Redesigning a minibinder against a Brevundimonas DUF2513 protein

The surface this binder covers is a patchwork of short helical stretches and loops, with hydrophobic side chains set among polar and acidic ones. It belongs to a DUF2513 domain-containing protein from Brevundimonas sp., and the binder is a 93-residue miniprotein. All structures here are computed, and each effect comes from a prediction model's rating of the interface, with nothing measured.

Target sequence: MQRNMDFIRDILLRIEEAKGPNMVALLDKDASESDLEKLQYHLALVIEAGLAKGIAAHTMGGKNWLNLNLTWDGHEFVDAVRDPEIWRQTKAGAAKVGAFSLDLLASLAKGLIRKQIEKHTGVELDLG

Starting binder: SAKASAKLIAFVVNDIEAAIRVIVSGEAGPDDPIDLDQIIELSAEVVGVPEPSFVEKLKRATEPVREAPKDVTEEEIKEIVEKIREAFEEANQ

In silico complex, binder last:
Amino acid sequence: MQRNMDFIRDILLRIEEAKGPNMVALLDKDASESDLEKLQYHLALVIEAGLAKGIAAHTMGGKNWLNLNLTWDGHEFVDAVRDPEIWRQTKAGAAKVGAFSLDLLASLAKGLIRKQIEKHTGVELDLG
Amino acid sequence: SAKASAKLIAFVVNDIEAAIRVIVSGEAGPDDPIDLDQIIELSAEVVGVPEPSFVEKLKRATEPVREAPKDVTEEEIKEIVEKIREAFEEANQ
Repeated sequence: MQRNMDFIRDILLRIEEAKGPNMVALLDKDASESDLEKLQYHLALVIEAGLAKGIAAHTMGGKNWLNLNLTWDGHEFVDAVRDPEIWRQTKAGAAKVGAFSLDLLASLAKGLIRKQIEKHTGVELDLG
Repeated sequence: SAKASAKLIAFVVNDIEAAIRVIVSGEAGPDDPIDLDQIIELSAEVVGVPEPSFVEKLKRATEPVREAPKDVTEEEIKEIVEKIREAFEEANQ
């Protein structure tokens, strides 16, 4: 299954919006087996990347997590990519270098948001 | 409407069981409570059996978990979970 970066952004935003959701809250009505597999795959990725955490409840039916929450890094990622224009530019930047990792996307998004802050305030931030 | 797959039913039943066990153990903590009623409602919608009478049946079966979680035994958890599984399987027929 291929990684879907728009889906990753969507599930992280939905985790932020809900206080401690279970995986079932991230499935749509009348979900298919394919929808379940897609969610299991992408949740495992964002948890392995350290953007989200949860109580593992794995079964023979696949991976499951309860009480999903964003980590500190997950909050920073979401804060950076919440703006659709920042997200579009982040994806475009990653595509130009032929790299699609959550770490790269986070770094590009953080850099773009810092530039936007400097434009609006006239204050040069420590880009450290 | 199309029947839910056995894999999807197994997933939602396990999700409810896992929620019950976290509530009973107190692992979630007071700042991040698990809303078992909401999980039941969403599970019924996901499986395609959202009828209020069915959802209320499941909520009544799980009432001891909400009312007196410290009194719920392992045997009671297994009984509740099996009752929920049977209910989903019957409703999906």

The binder meets the target through its first two helices and the loop between them. Each mutant carries one substitution in the binder and is compared with the running best, initially the starting design.

L42N, in the second helix, outperforms the starting design in silico. Leucine rests against the target's V24 and A25, whereas asparagine hydrogen bonds to target N22, so a small amide seems to suit this partly polar spot. Elsewhere, binder A19 reaches target L66 and binder P33 gains a backbone hydrogen bond to target N67. This mutant becomes the running best.

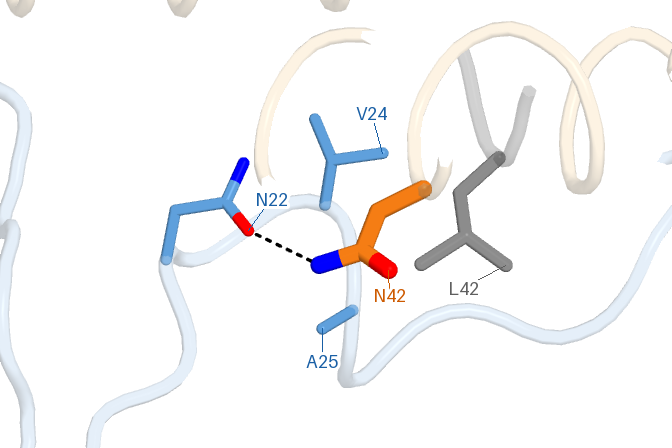
L42N beside target N22, V24 and A25, with the old side chain in gray, the new one in orange and target residues in blue. Here and below, any dashes link polar atoms that lie close in one sampled model; the text follows the consensus of the predictions, so the two can differ.

F11H, in the first helix, is predicted to bind more weakly. Phenylalanine spreads across the target's M23, V24, L27, L36 and Q40, but histidine keeps only L36. The smaller, more polar ring is probably a poor match for this largely hydrophobic patch.

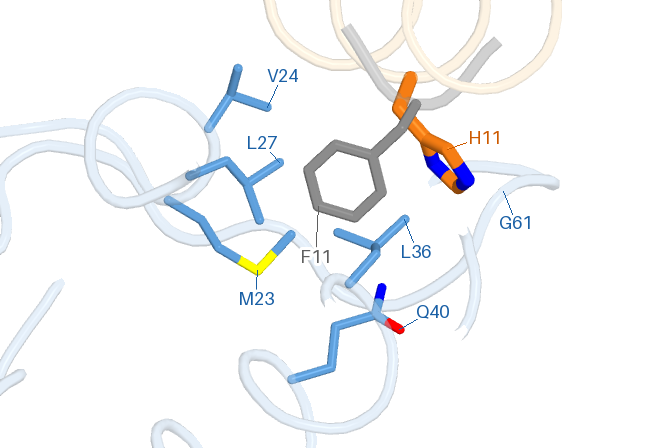
F11H with target M23, V24, L27, L36, Q40 and G61.

The loop substitution D32S underperforms in silico. Aspartate lies against target N67 and hydrogen bonds to it through both side chain and backbone. Serine retains just the backbone bond, perhaps because it is too short to do more.

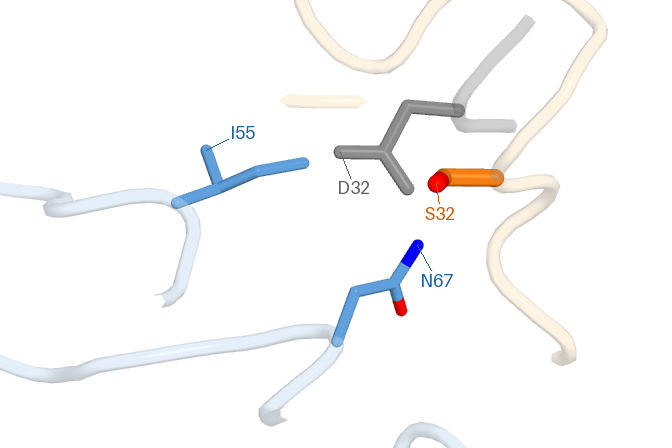
D32S with target I55 and N67.

With A18R, predicted binding weakens. This first-helix alanine sits against target N64, while arginine touches target A57 instead, and binder F11 and N14 lose some contacts. A long, charged side chain may nudge the helix out of place.

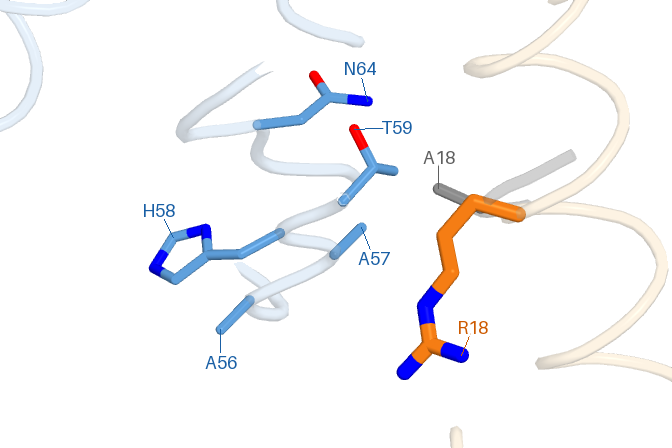
A18R with target A56, A57, H58, T59 and N64.

F11L also underperforms in silico. Like histidine, leucine holds on to target L36 alone, and in both mutants binder N14 loses its hydrogen bonds to target T59 and N64. Hydrophobicity by itself appears insufficient: the breadth of the phenyl ring seems to matter.

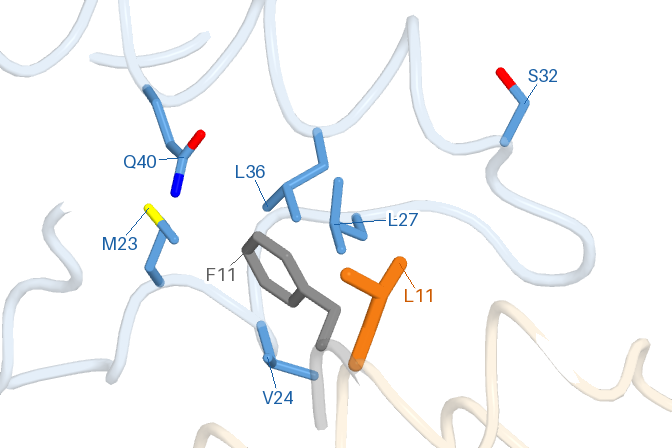
F11L with target M23, V24, L27, S32, L36 and Q40.

D32G is predicted to bind more weakly. Glycine preserves the backbone hydrogen bond to target N67 but has no side chain to offer it. Together with the serine result, this suggests that aspartate's own interaction with N67 is worth having.

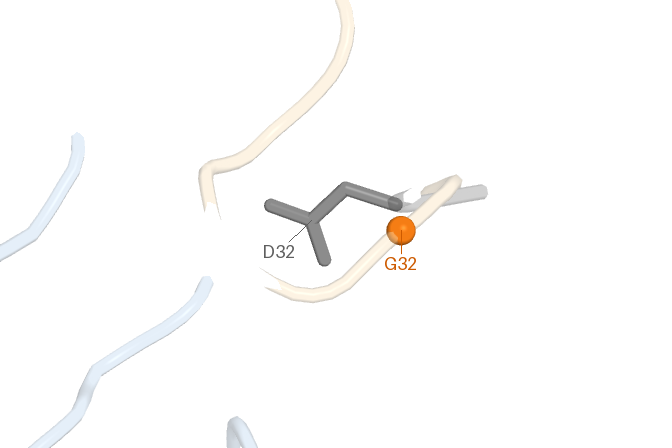
D32G with the old binder laid onto the new pose, where no target residue is close enough to be drawn.

Next door in the loop, P33E underperforms in silico. Both residues make the backbone hydrogen bond to target N67, so the local contacts do not explain the drop. Proline may help hold the loop's shape, and binder F11 and N14 do lose contacts without it.

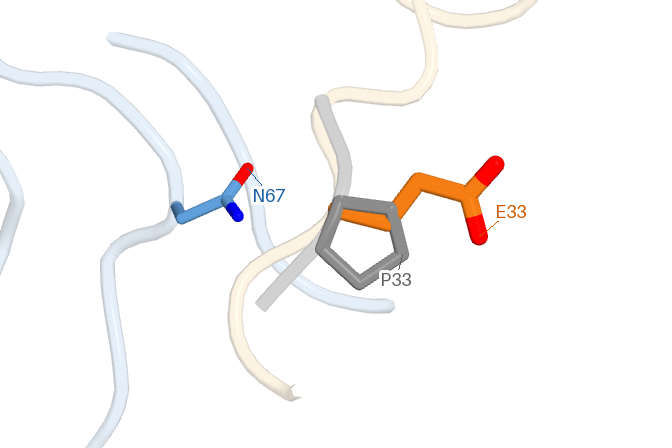
P33E with target N67.

N42E gives weaker predicted binding. The hydrogen bond to target N22 disappears, and glutamate only grazes N22, V24 and A25. Binder K7 also loses its salt bridge to target E33. Being polar is apparently not enough at position 42.

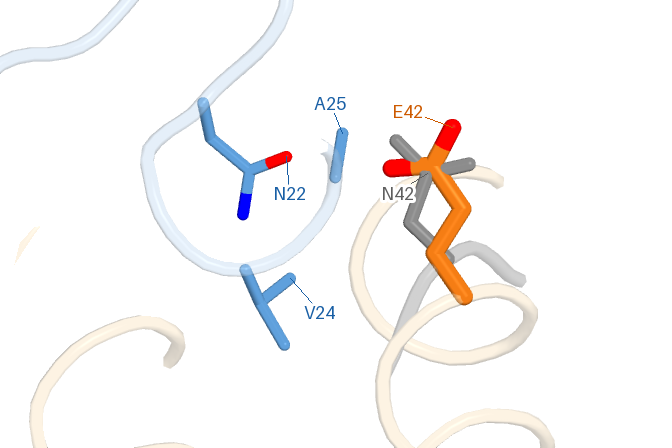
N42E with target N22, V24 and A25.

K7R leaves predicted binding essentially unchanged. Lysine and arginine each lie against target E33 and form a salt bridge with it, so either positive charge seems to serve this end of the first helix. The running best keeps lysine.

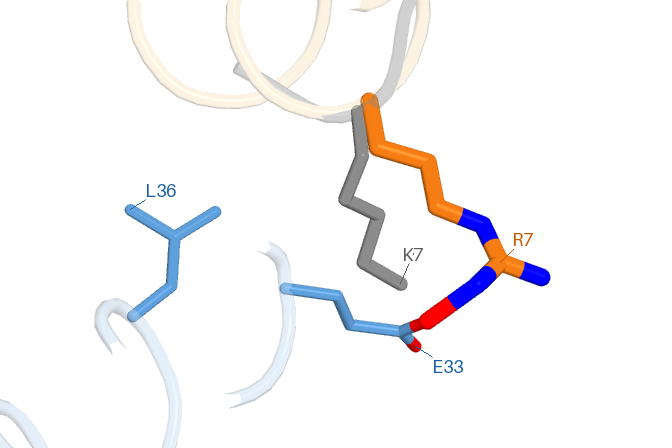
K7R with target E33 and L36.

I34Q, in the loop, underperforms in silico by a wide margin. Isoleucine nestles against target L66, and glutamine trades that for a hydrogen bond to target N67. Despite a few gains elsewhere, the new bond appears to be poor compensation for the hydrophobic contact.

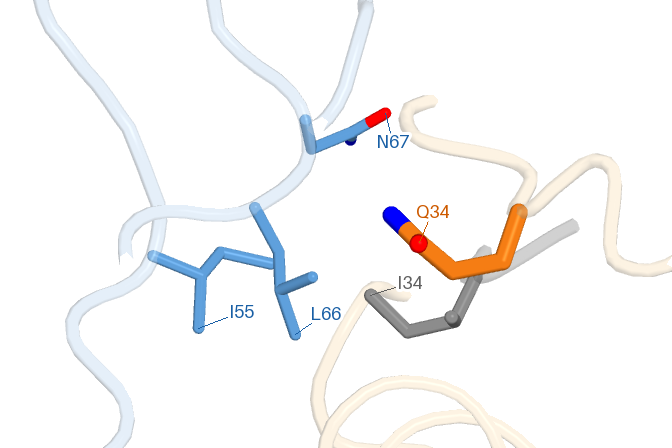
I34Q with target I55, L66 and N67.

D15F, in the first helix, is predicted to bind more tightly. Aspartate hydrogen bonds to target N22 and N64 and touches V24. Phenylalanine gives up those bonds but contacts target N22, M23, V24, N64, W65 and L66, spanning two separate stretches of the chain. Covering this surface with a ring is plausibly worth more than burying a charge against it. Binder I39 also reaches target L66, although binder N14 loses its hydrogen bond to target T59. The running best is now L42N/D15F.

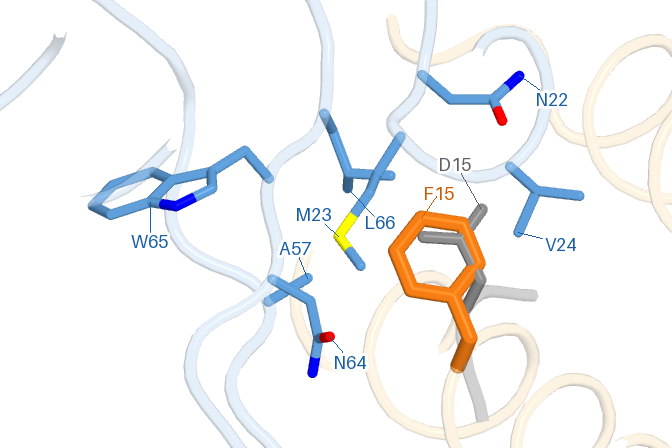
D15F with target N22, M23, V24, A57, N64, W65 and L66.

N42M is predicted to bind much more weakly than this new running best. Asparagine here bonds to target N22 while touching V24 and A25, and methionine keeps only A25. Binder I39 also slips off target L66.

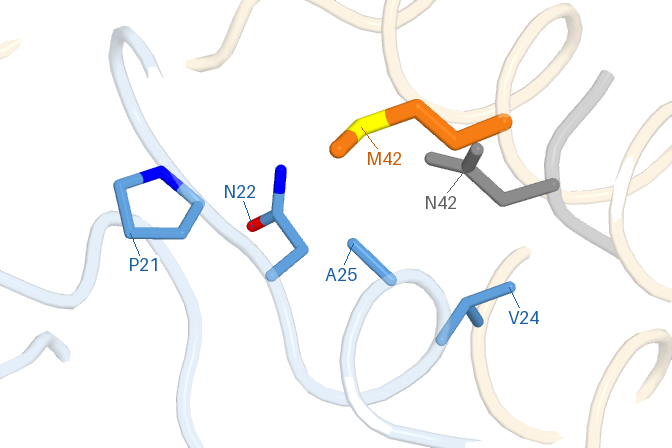
N42M with target P21, N22, V24 and A25.

N42V, too, underperforms heavily in silico. Valine still touches target V24 and A25, but its side chain cannot hydrogen bond to N22. Leucine, glutamate, methionine and valine all lack that bond and all trail asparagine, which points to a short amide as the best fit among them.

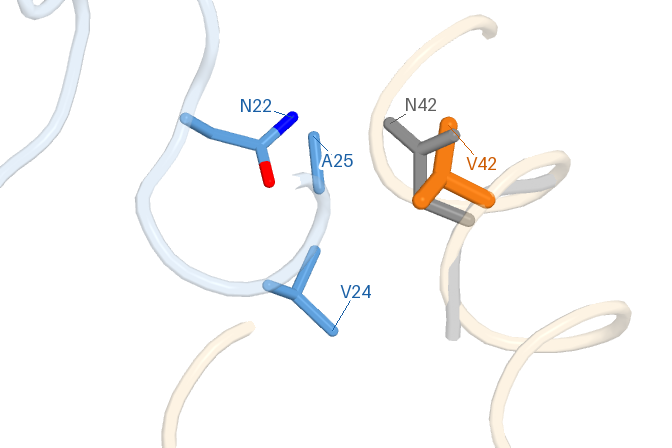
N42V with target N22, V24 and A25.

K7R, now on the L42N/D15F background, again makes no appreciable difference in silico. Lysine here touches target E33 without a salt bridge, and arginine supplies one. Contacts with target D30 and W65 are lost elsewhere, which may offset the gain, and lysine stays.

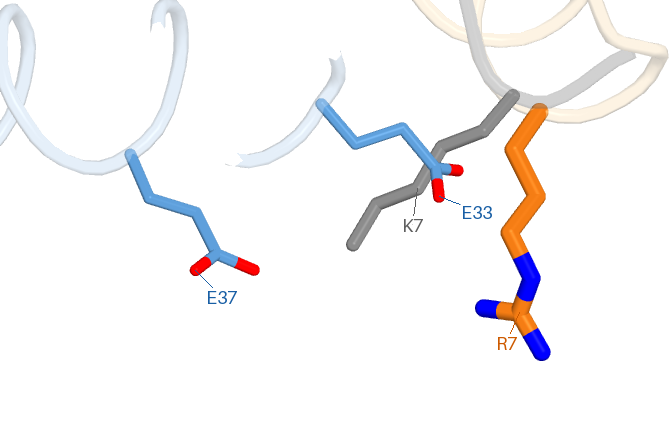
K7R with target E33 and E37.

I39L, in the second helix, performs about as well as the running best in silico and is not carried forward. Isoleucine contacts target N22 and L66, leucine N22 and V24, so one hydrophobic partner replaces another. Binder N42 loses its hydrogen bond to N22 at no clear net cost, a caution that this bond may not be the whole explanation for asparagine's advantage.

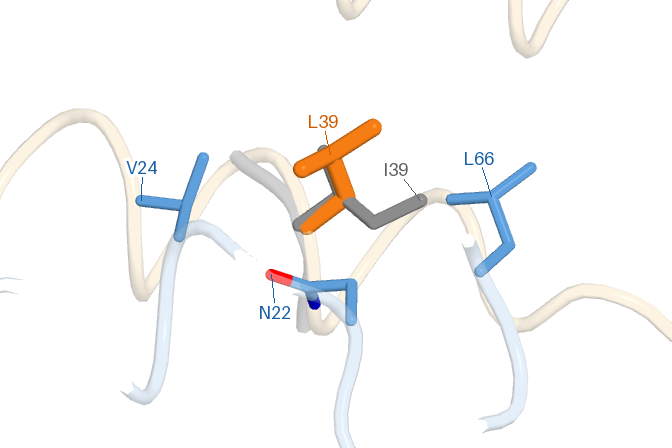
I39L with target N22, V24 and L66.

For I34S, predicted binding is weaker. Serine leaves target L66 and finds no consistent partner, while binder D32 loses its side-chain hold on target N67. Both polar replacements at position 34 give up L66, suggesting that the loop needs a hydrophobic anchor there.

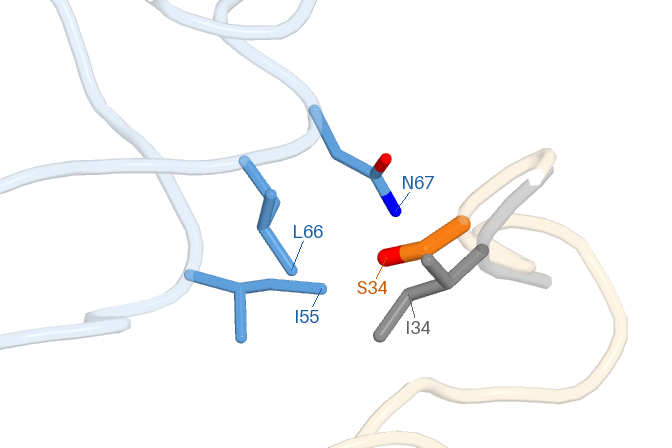
I34S with target I55, L66 and N67.

I39D is predicted to bind far more weakly. Aspartate adds a hydrogen bond to target N22 but leaves L66, and binder F15 loses target M23 and W65. Since leucine also leaves L66 without harm, the likelier problem is a charge where a hydrophobic side chain belongs.

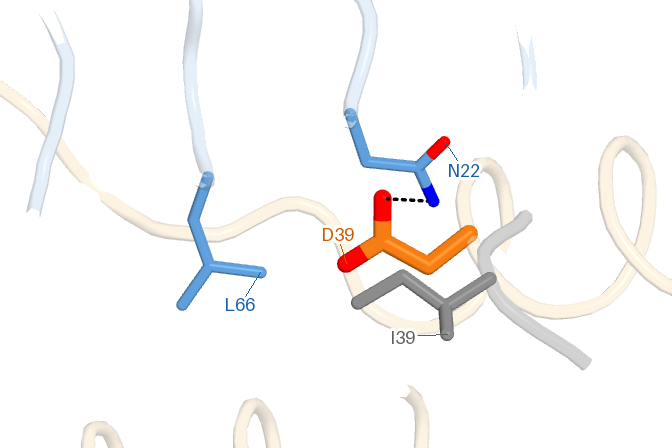
I39D with target N22 and L66.

The best design overall is L42N/D15F. It far outperforms the starting design in silico, and its interface is predicted with confidence.

Final binder: SAKASAKLIAFVVNFIEAAIRVIVSGEAGPDDPIDLDQIIENSAEVVGVPEPSFVEKLKRATEPVREAPKDVTEEEIKEIVEKIREAFEEANQ

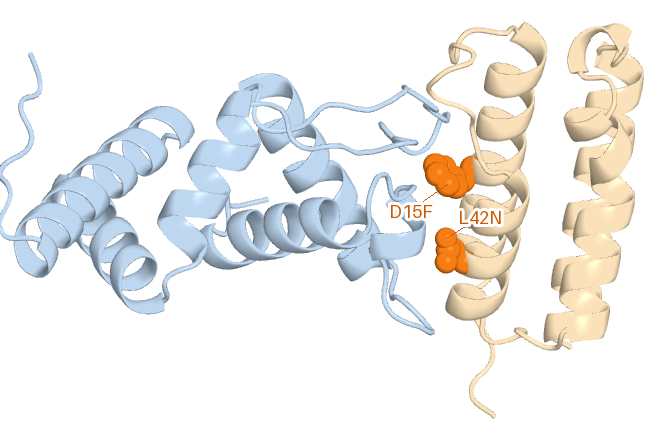
The final complex, with the target in pale blue, the binder in pale orange and the side chains that differ from the start as orange spheres.

Against this target, the predictions favor a hydrophobic center built from two phenylalanines on the binder's first helix: F11 over target M23, V24 and L36, and F15 reaching from target N22, M23 and V24 across to N64, W65 and L66. Beside them, they favor isoleucine at binder position 34, against target L66, and isoleucine or leucine at 39. The favored polar side chains are specific ones, binder N42 facing target N22 and binder D32 facing target N67. Proline is preferred to glutamate at binder position 33 and alanine to arginine at 18, while lysine and arginine serve equally at 7, opposite target E33.

The predictions argue against shrinking the ring at binder position 11, trimming the aspartate at 32, or giving 42 a hydrophobic or acidic side chain. They also disfavor trading hydrophobic contact for a hydrogen bond at 34 or 39, where gaining a bond comes with much weaker predicted binding.